Shaping a minibinder against a transketolase N-terminal domain-containing protein

Target, possibly one domain of the full protein: MVSNKAEIEKIENYAFNMRKHILNMSLAAGAYSSHLGGGLSIVDITATLFGAVMNHDKKKPQWPDRDRFILSKGHGCLGYYSALCESGYLTEDDLKTFEQPGSVLLGHPVRNLSLGIDFSTGSLGMGLSLGIGVALSVKMKKRKSRIFVLMGDGETNEGSVWEGVMAASQYQLNNLIAIIDKNGYQQTGTNKEIMCIGDIATKFEGFGWKVKVVDGHSVNELYDALNSENNSNKPLVVIANTVKGKGISFAENNNDWHHIVLTKANYDEAMEGLLESGGEV

Starting minibinder, 69 residues: MDVALAIILGILFASGGSRAKIPKGINLDDPDFDFDDVDPDDFDFDDELSEEEKRELFDLMRELWRAQR

Here is the predicted structure of the unmutated complex.
């Protein structure tokens, strides 16, 4: 479908502001790990979902027809909480509590419907299969809600993910959309250095899924793929090619920043660079 | 975690009432836990569900539980 200019501009504003939120959260977390690179890689994806594609309403966080989002990707919470802030579920003051003692905003999402966090993940490690259960329930209730599951490419190294992939196809869950954040880096190295699973697009096709491959930082490509109608009986996977640390030059594709604490000096450099680029149209 | 167990959790979270929680006494990690012993009335299903829909969702979860053995 042809992209809507107003929706694209909204998503771009979301993504710009979300990167600012992520820098602020990372600085505020201090000695606590923030996973800056993993959060930045998914900003354009979550900006597209929460800014335009998903049916959701902060004033009705339990709306039965709302679309659901599951963050299965580890180390992505900054990209999730920042989208919730732009959508009005969280305030900037809420974000300042990230990783502080007593905070509801932890290194992994914890279910809190009023904050727009429908599902706890991380401790279960199986966000796709969780999404399958949600998608089944939605279909049995005869509702039109879509279920979006954002996964890291490292998850495709797990046999249980492929069991879920087969189940989703068998159940004909055309209301289930998986998004693969494919950046080629895991916690300590590239996918080649840790574990390599061939062409994941071919594997999904072989299991009866629809597959779309996009530039994970192109708002236009993301919007077109994620907002498309699925007139088949197949679940959809969107494989989004991303850059870990996208938008912050010293963090882009630099594994050292996966666990490193953001200093005030790095923060100032990153924020200055972000504001300069975001001011250009 | 087993794929079937994760699917059951998804059903539970999606089919509960407005404040849905996993009922106490459902412990999917306990080797002695058996979904066949669960009373459907102990689960806080969505009030808008018919009795038939509640039965269908519960039966689906039980079937998934049995299949993961």
């Amino acid at each position: 479908m042809v992209s809507n200019k107003a929706e694209i501009e909204k998503i771009e504003n979301y993504a710009f502001n979300m990167r600012k939120h992520i820098l602020n959260m990372s600085l505020a977390a201090g000695a606590y790990s923030s996973h800056l690179g993993g959060g930045l890689s998914i900003v354009d994806i979550t900006a597209t979902l929460f800014g335009a594609v998903m049916n959701h309403d902060k004033k009705k966080p339990q709306w039965p027809d709302r679309d659901r989002f599951i963050l299965s990707k580890g180390h992505g919470c900054l990209g999730y909480y920042s989208a919730l802030c732009e959508s009005g579920y969280l305030t900037e003051d809420d974000l300042k509590t990230f990783e502080q003692p007593g905070s509801v905003l932890l290194g992994h999402p914890v279910r809190n419907l009023s904050l727009g966090i429908d599902f706890s993940t991380g401790s279960l490690g199986m966000g796709l299969s969780l999404g399958i259960g949600v998608a089944l329930s939605v279909k049995m209730k005869k509702r039109k809600s879509r279920i979006f599951v954002l996964m890291g490419d490292g998850e495709t190294n797990e046999g249980s993910v492929w069991e879920g992939v087969m189940a989703a196809s068998q159940y004909q869950l055309n209301n289930l959309i998986a998004i693969i954040d494919k950046n080629g880096y895991q916690q300590t190295g590239t996918n080649k250095e840790i574990m390599c699973i061939g062409d994941i697009a071919t594997k999904f096709e072989g299991f009866g899924w629809k597959v779309k491959v996009v530039d994970g930082h192109s708002v236009n490509e993301l919007y077109d793929a994620l907002n498309s109608e699925n007139n088949s009986n197949k679940p959809l996977v969107v494989i989004a090619n991303t850059v870990k640390g996208k938008g912050i030059s010293f963090a882009e594709n630099n594994n050292d920043w996966h666990h490193i604490v953001l200093t005030k000096a790095n923060y100032d450099e990153a924020m200055e660079g972000l504001l300069e680029s975001g001011g250009e149209v | 975690m087993d794929v079937a167990l994760a699917i059951i959790l998804g059903i539970l979270f999606a089919s509960g009432g407005s404040r849905a929680k996993i009922p106490k006494g459902i412990n999917l990690d306990d080797p002695d836990f058996d979904f066949d012993d669960v009373d459907p009335d102990d689960f806080d299903f969505d009030d808008e569900l018919s009795e038939e829909e509640k039965r269908e969702l519960f039966d689906l979860m039980r079937e998934l539980w049995r299949a993961q053995r």

The site is largely helical. The binder's first helix lies along target M126, S129, I132, G133 and V134, while a loop and the second helix meet target M140, K141 and R143. Residues not marked as the target's belong to the binder. All structures here, and all gains, losses and ties, are computational estimates rather than measurements.

Q: In step 1, what's the verdict on L9E+L49W?

A: Favourable: predicted binding improves greatly, and this becomes the incumbent, the best design so far. In the loop, L49 touches only target K141, whereas the broad ring of W49 also covers target M140. E9, in helix 1, settles against target L130. I11 and F13 gain contacts, though A14 and D46 lose their polar links to target K141. Added burial by tryptophan is a plausible cause, but neither change is tested alone.

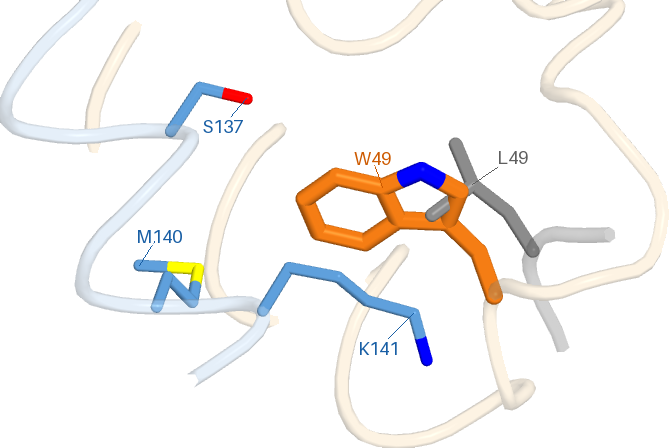
L49W beside target S137, M140 and K141, with the old side chain gray, the new one orange and target residues blue. In every panel, a dashed line is a polar contact in that particular model; the text follows the consensus of the predictions, so the two can differ.

Q: Relative to the incumbent, would step 2, G10E+L64Q, be expected to raise or lower binding?

A: Lower it sharply, most likely; no reliable binding pose emerges. G10, in helix 1, faces target F119, L130, G133 and V134, where glutamate would probably force bulk and charge into a tight, nonpolar space. L64, in helix 2, only grazes target Y171.

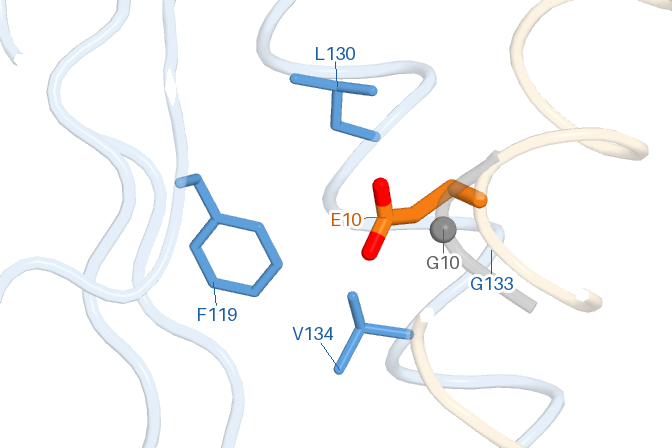
G10E with target F119, L130, G133 and V134.

Q: Consider step 3, E9L+G10A+L60H. Does it raise, lower or preserve binding?

A: It lowers predicted binding severely, leaving the pose uncertain. Even a methyl group may crowd position 10. However, polar histidine also replaces L60, which rests on target L136 and Y171 from helix 2, so the blame cannot be assigned.

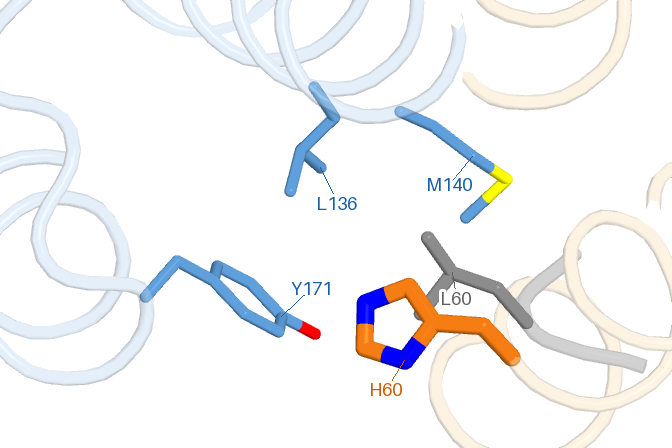
L60H, laid onto the earlier design's pose, with target L136, M140 and Y171.

Q: What's the verdict on step 4, E53V+L60F?

A: Unfavourable, with weaker predicted binding. In helix 2, valine cannot keep the salt bridge from E53 to target K141, and F60 reaches the same partners as leucine. A6, I11 and F13 also lose contacts. The missing charge pair or a shift caused by the larger ring could be responsible.

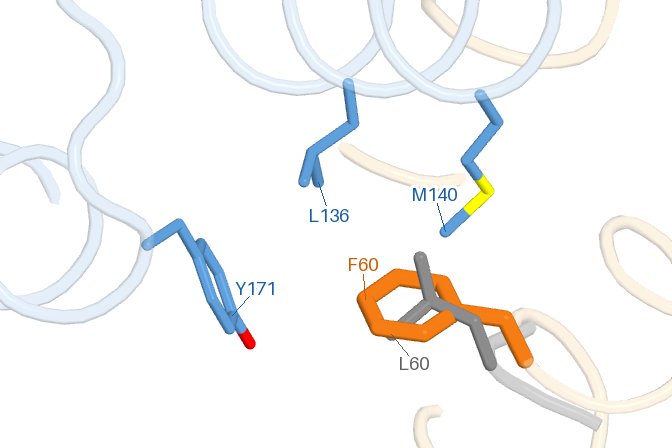
L60F with target L136, M140 and Y171.

Q: Would step 5, E9R+E56Q+L57I, be expected to raise or lower binding?

A: Neither; it would likely leave binding about the same, and the incumbent stays. Q56 and I57 keep helix 2 against target M140, while R9 only brushes target F119 and L130. Tolerance of a charge reversal suggests that position 9 makes no essential electrostatic contact.

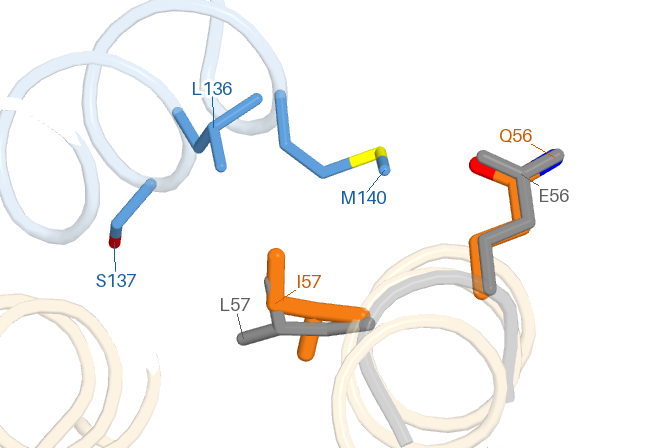
L57I and E56Q with target L136, S137 and M140.

Q: Consider step 6, F13L+E56Q. Does it raise, lower or preserve binding?

A: It preserves computed binding and is not kept. In helix 1, L13 holds target R111 and F119 but loses target L113 and D118. Q56 still meets target M140. A smaller hydrophobic side chain apparently covers enough of the patch around position 13.

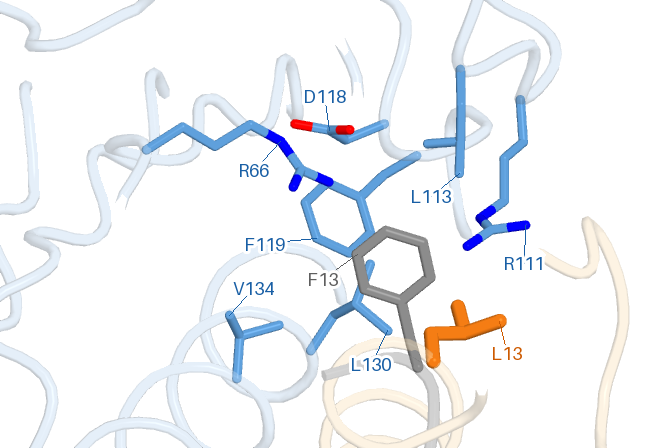
F13L amid target residues including R111, L113, D118 and F119.

Q: What's the verdict on step 7, D2S+A20G+L64I?

A: Favourable: predicted binding improves, and all three changes enter the incumbent. I64 sits more firmly on target Y171, while L60 trades that residue for target M140. In the loops, S2 and G20 merely skim target M126 and R111, respectively. Helix 2 may fit better, but the contacts single out no cause.

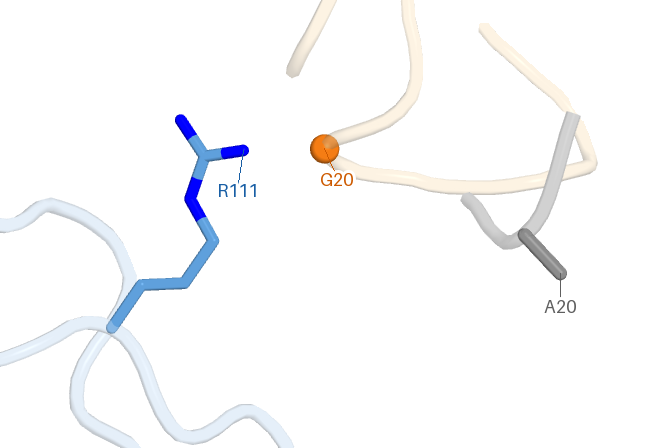
A20G near target R111, with the old binder laid onto the new pose.

Q: Relative to the incumbent, would step 8, G10K+F13V, be expected to raise or lower binding?

A: Lower it greatly, most likely, with no dependable pose. Lysine probably cannot fit where G10 approaches the target helix. Short, branched valine may also forfeit the hold of F13 on target L113, D118 and F119.

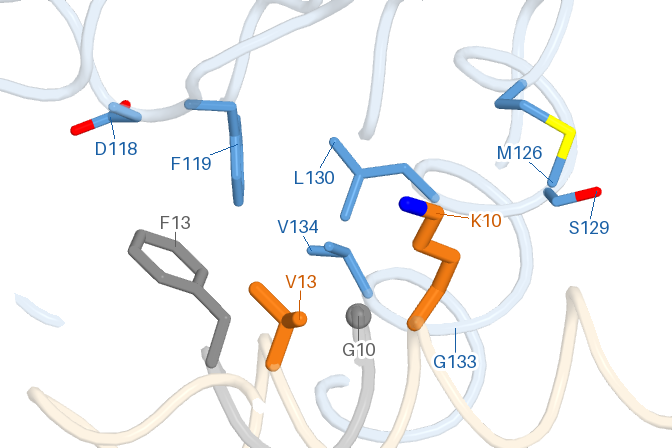
F13V and G10K with target residues including D118, F119, L130, G133 and V134.

Q: Consider step 9, S2L+G10Q+L60M. Does it raise, lower or preserve binding?

A: It lowers predicted binding steeply, and the binder cannot be placed with confidence. S2 is peripheral, and methionine keeps position 60 hydrophobic, so suspicion falls on G10Q. Glutamine is uncharged, which points to size as the likelier problem.

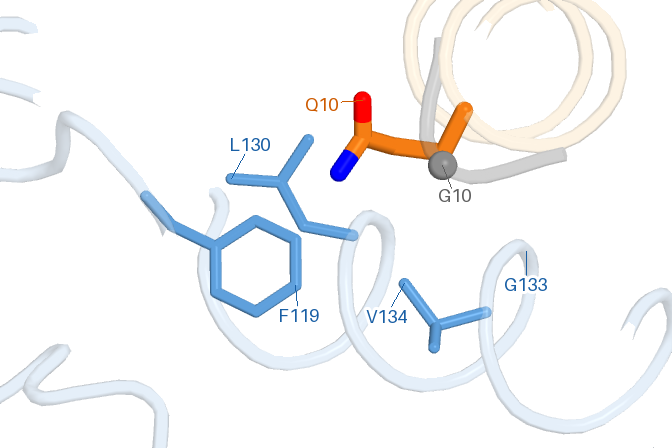
G10Q with target F119, L130, G133 and V134.

Q: What's the verdict on step 10, E9L+G20A+I64L?

A: Neutral. Predicted binding is essentially unchanged, and the incumbent stands. L9 loosens from target L130, A20 leaves target R111, and L64 still contacts target Y171. All three restore starting residues, hinting that L49W and perhaps D2S matter more than their companions in steps 1 and 7.

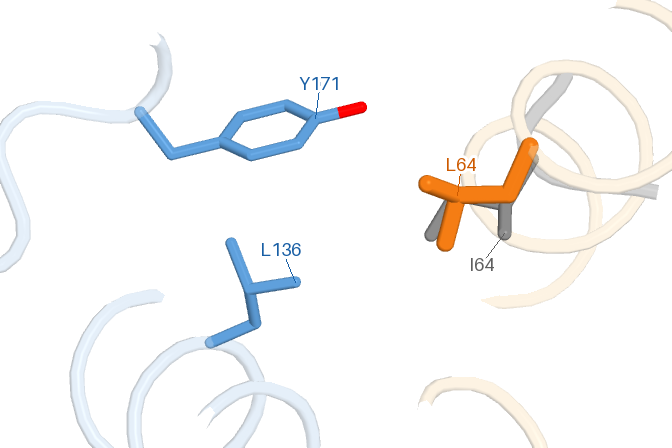
I64L with target L136 and Y171.

Q: Would step 11, G10L+A14G, be expected to raise or lower binding?

A: Lower it drastically, most likely; no trustworthy pose is found. Leucine matches the nonpolar surroundings of position 10 but probably lacks room. Glycine at 14 also removes the methyl group that meets target V134 and may destabilize helix 1.

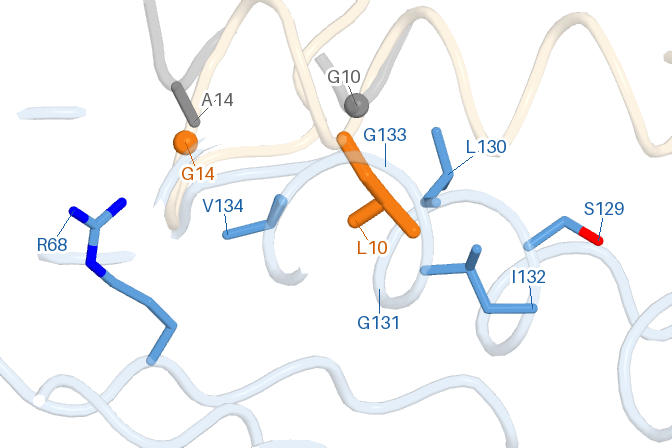
G10L and A14G, laid onto the earlier design's pose, with target R68 and S129 through V134.

Q: Consider step 12, A14E+R19S. Does it raise, lower or preserve binding?

A: It preserves modelled binding and is not carried forward. E14 keeps target V134, reaches target S137 and V138, and forms a salt bridge with target R68. Meanwhile, loop residue 19 gives up target Q62, and I11 loses target L136. These losses, or the cost of stripping water from glutamate, may cancel the gains.

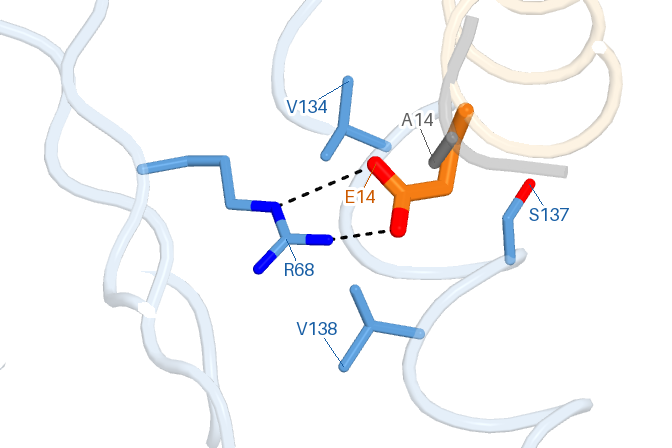
A14E with target R68, V134, S137 and V138.

Q: What's the verdict on step 13, F13W+E53D+E56F?

A: Unfavourable, with much weaker predicted binding. W13 exchanges target L113 for target R111. The shorter D53 touches target M140 but loses the salt bridge to target K141. F56 stays on target M140, while L60 loses it. The broken bridge echoes step 4, though crowding by either larger ring could contribute.

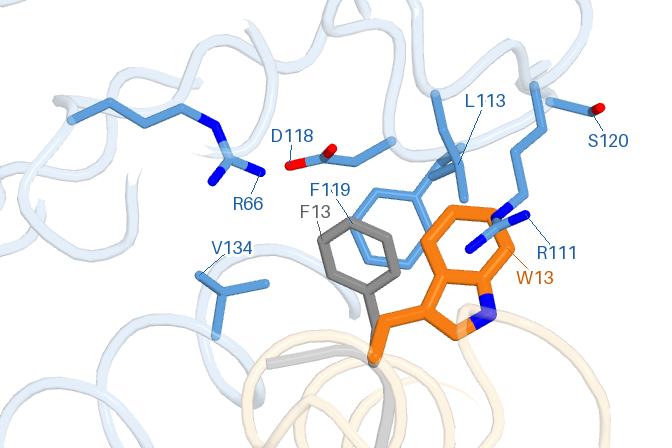
F13W amid target residues including R111, L113, D118 and F119.

Q: Relative to the incumbent, would step 14, V3I+I7A, be expected to raise or lower binding?

A: Lower it, most likely. Early in helix 1, I7 lies against target S129 and I132, whereas alanine scarcely reaches the surface. I3 keeps target E163 but loses target S160. Reduced hydrophobic packing at position 7 is a reasonable explanation, though V3I may share the blame.

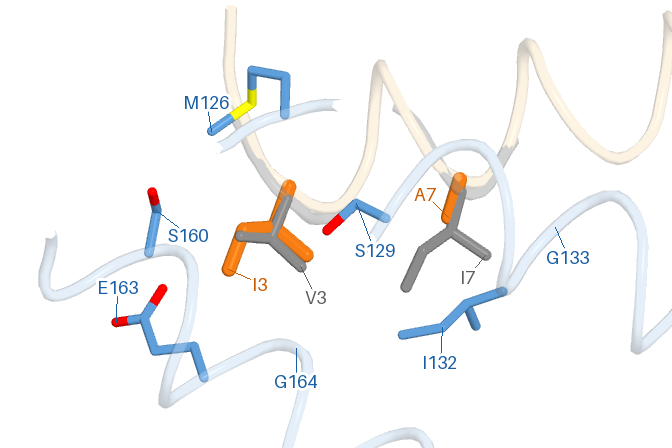
V3I and I7A with target residues including S129, I132, S160 and E163.

Q: Consider step 15, L5T+E56M. Does it raise, lower or preserve binding?

A: It raises predicted binding, and both changes join the incumbent. Position 5, in helix 1, has no lasting target contact before or after. Position 56 stays on target M140, where flexible, nonpolar methionine may be a better neighbour than glutamate. No new contact accounts for the gain, and E9 loses its packing against target L130.

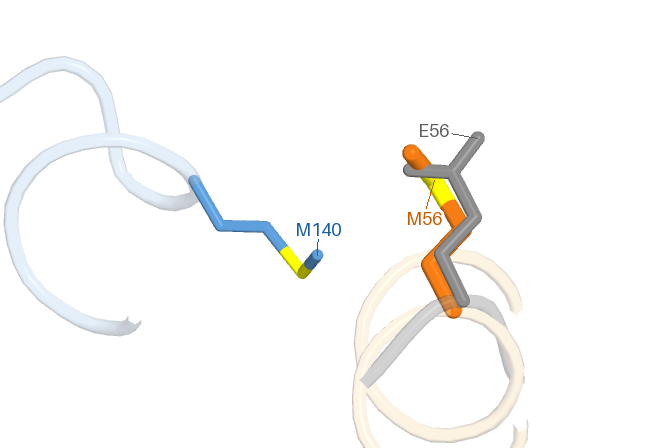
E56M with target M140.

Q: What's the verdict on step 16, G10T+I64L?

A: Unfavourable, with far weaker predicted binding. T10 presses on target F119, L130, G133 and V134, but A6 loses target S129 and L130, and I11 loses target L136, as though threonine props the helices apart. L64 meets target Y171 and is tolerated in step 10, making G10T the likelier cause.

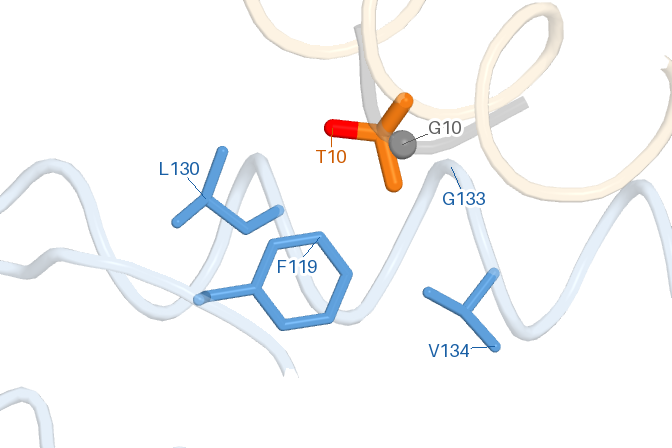
G10T with target F119, L130, G133 and V134.

The best design comes from step 15 and carries D2S+L5T+L9E+A20G+L49W+E56M+L64I. It is predicted to bind far better than the start, with a confidently modelled interface.

Final sequence: MSVATAIIEGILFASGGSRGKIPKGINLDDPDFDFDDVDPDDFDFDDEWSEEEKRMLFDLMREIWRAQR

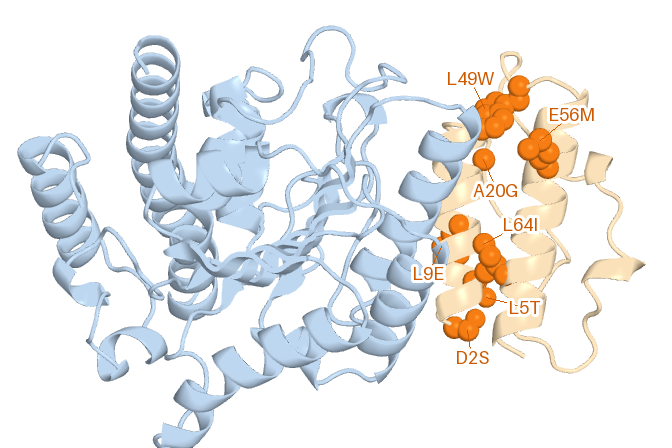
The whole final complex, with the target pale blue, the binder pale orange and side chains that differ from the start as orange spheres.

The predictions favour a first helix that lies close against the target, with glycine at position 10. Every replacement tried there, even alanine, accompanies a large loss, although always alongside other changes. Around it, small A6 and A14 and the larger V3, I7 and I11 supply nonpolar packing. Position 13 suits phenylalanine or leucine against target F119, while position 14 also tolerates glutamate and position 9 accepts varied side chains.

Around target M140 and K141, the predictions favour tryptophan at 49 and aliphatic or methionine side chains, as in M56, L57 and L60, with glutamates at 53 and 48 pairing with target K141 and R143, respectively. They argue against any side chain at 10 and, less certainly, against trimming I7, breaking the E53 salt bridge or adding aromatic bulk at 13, 56 or 60.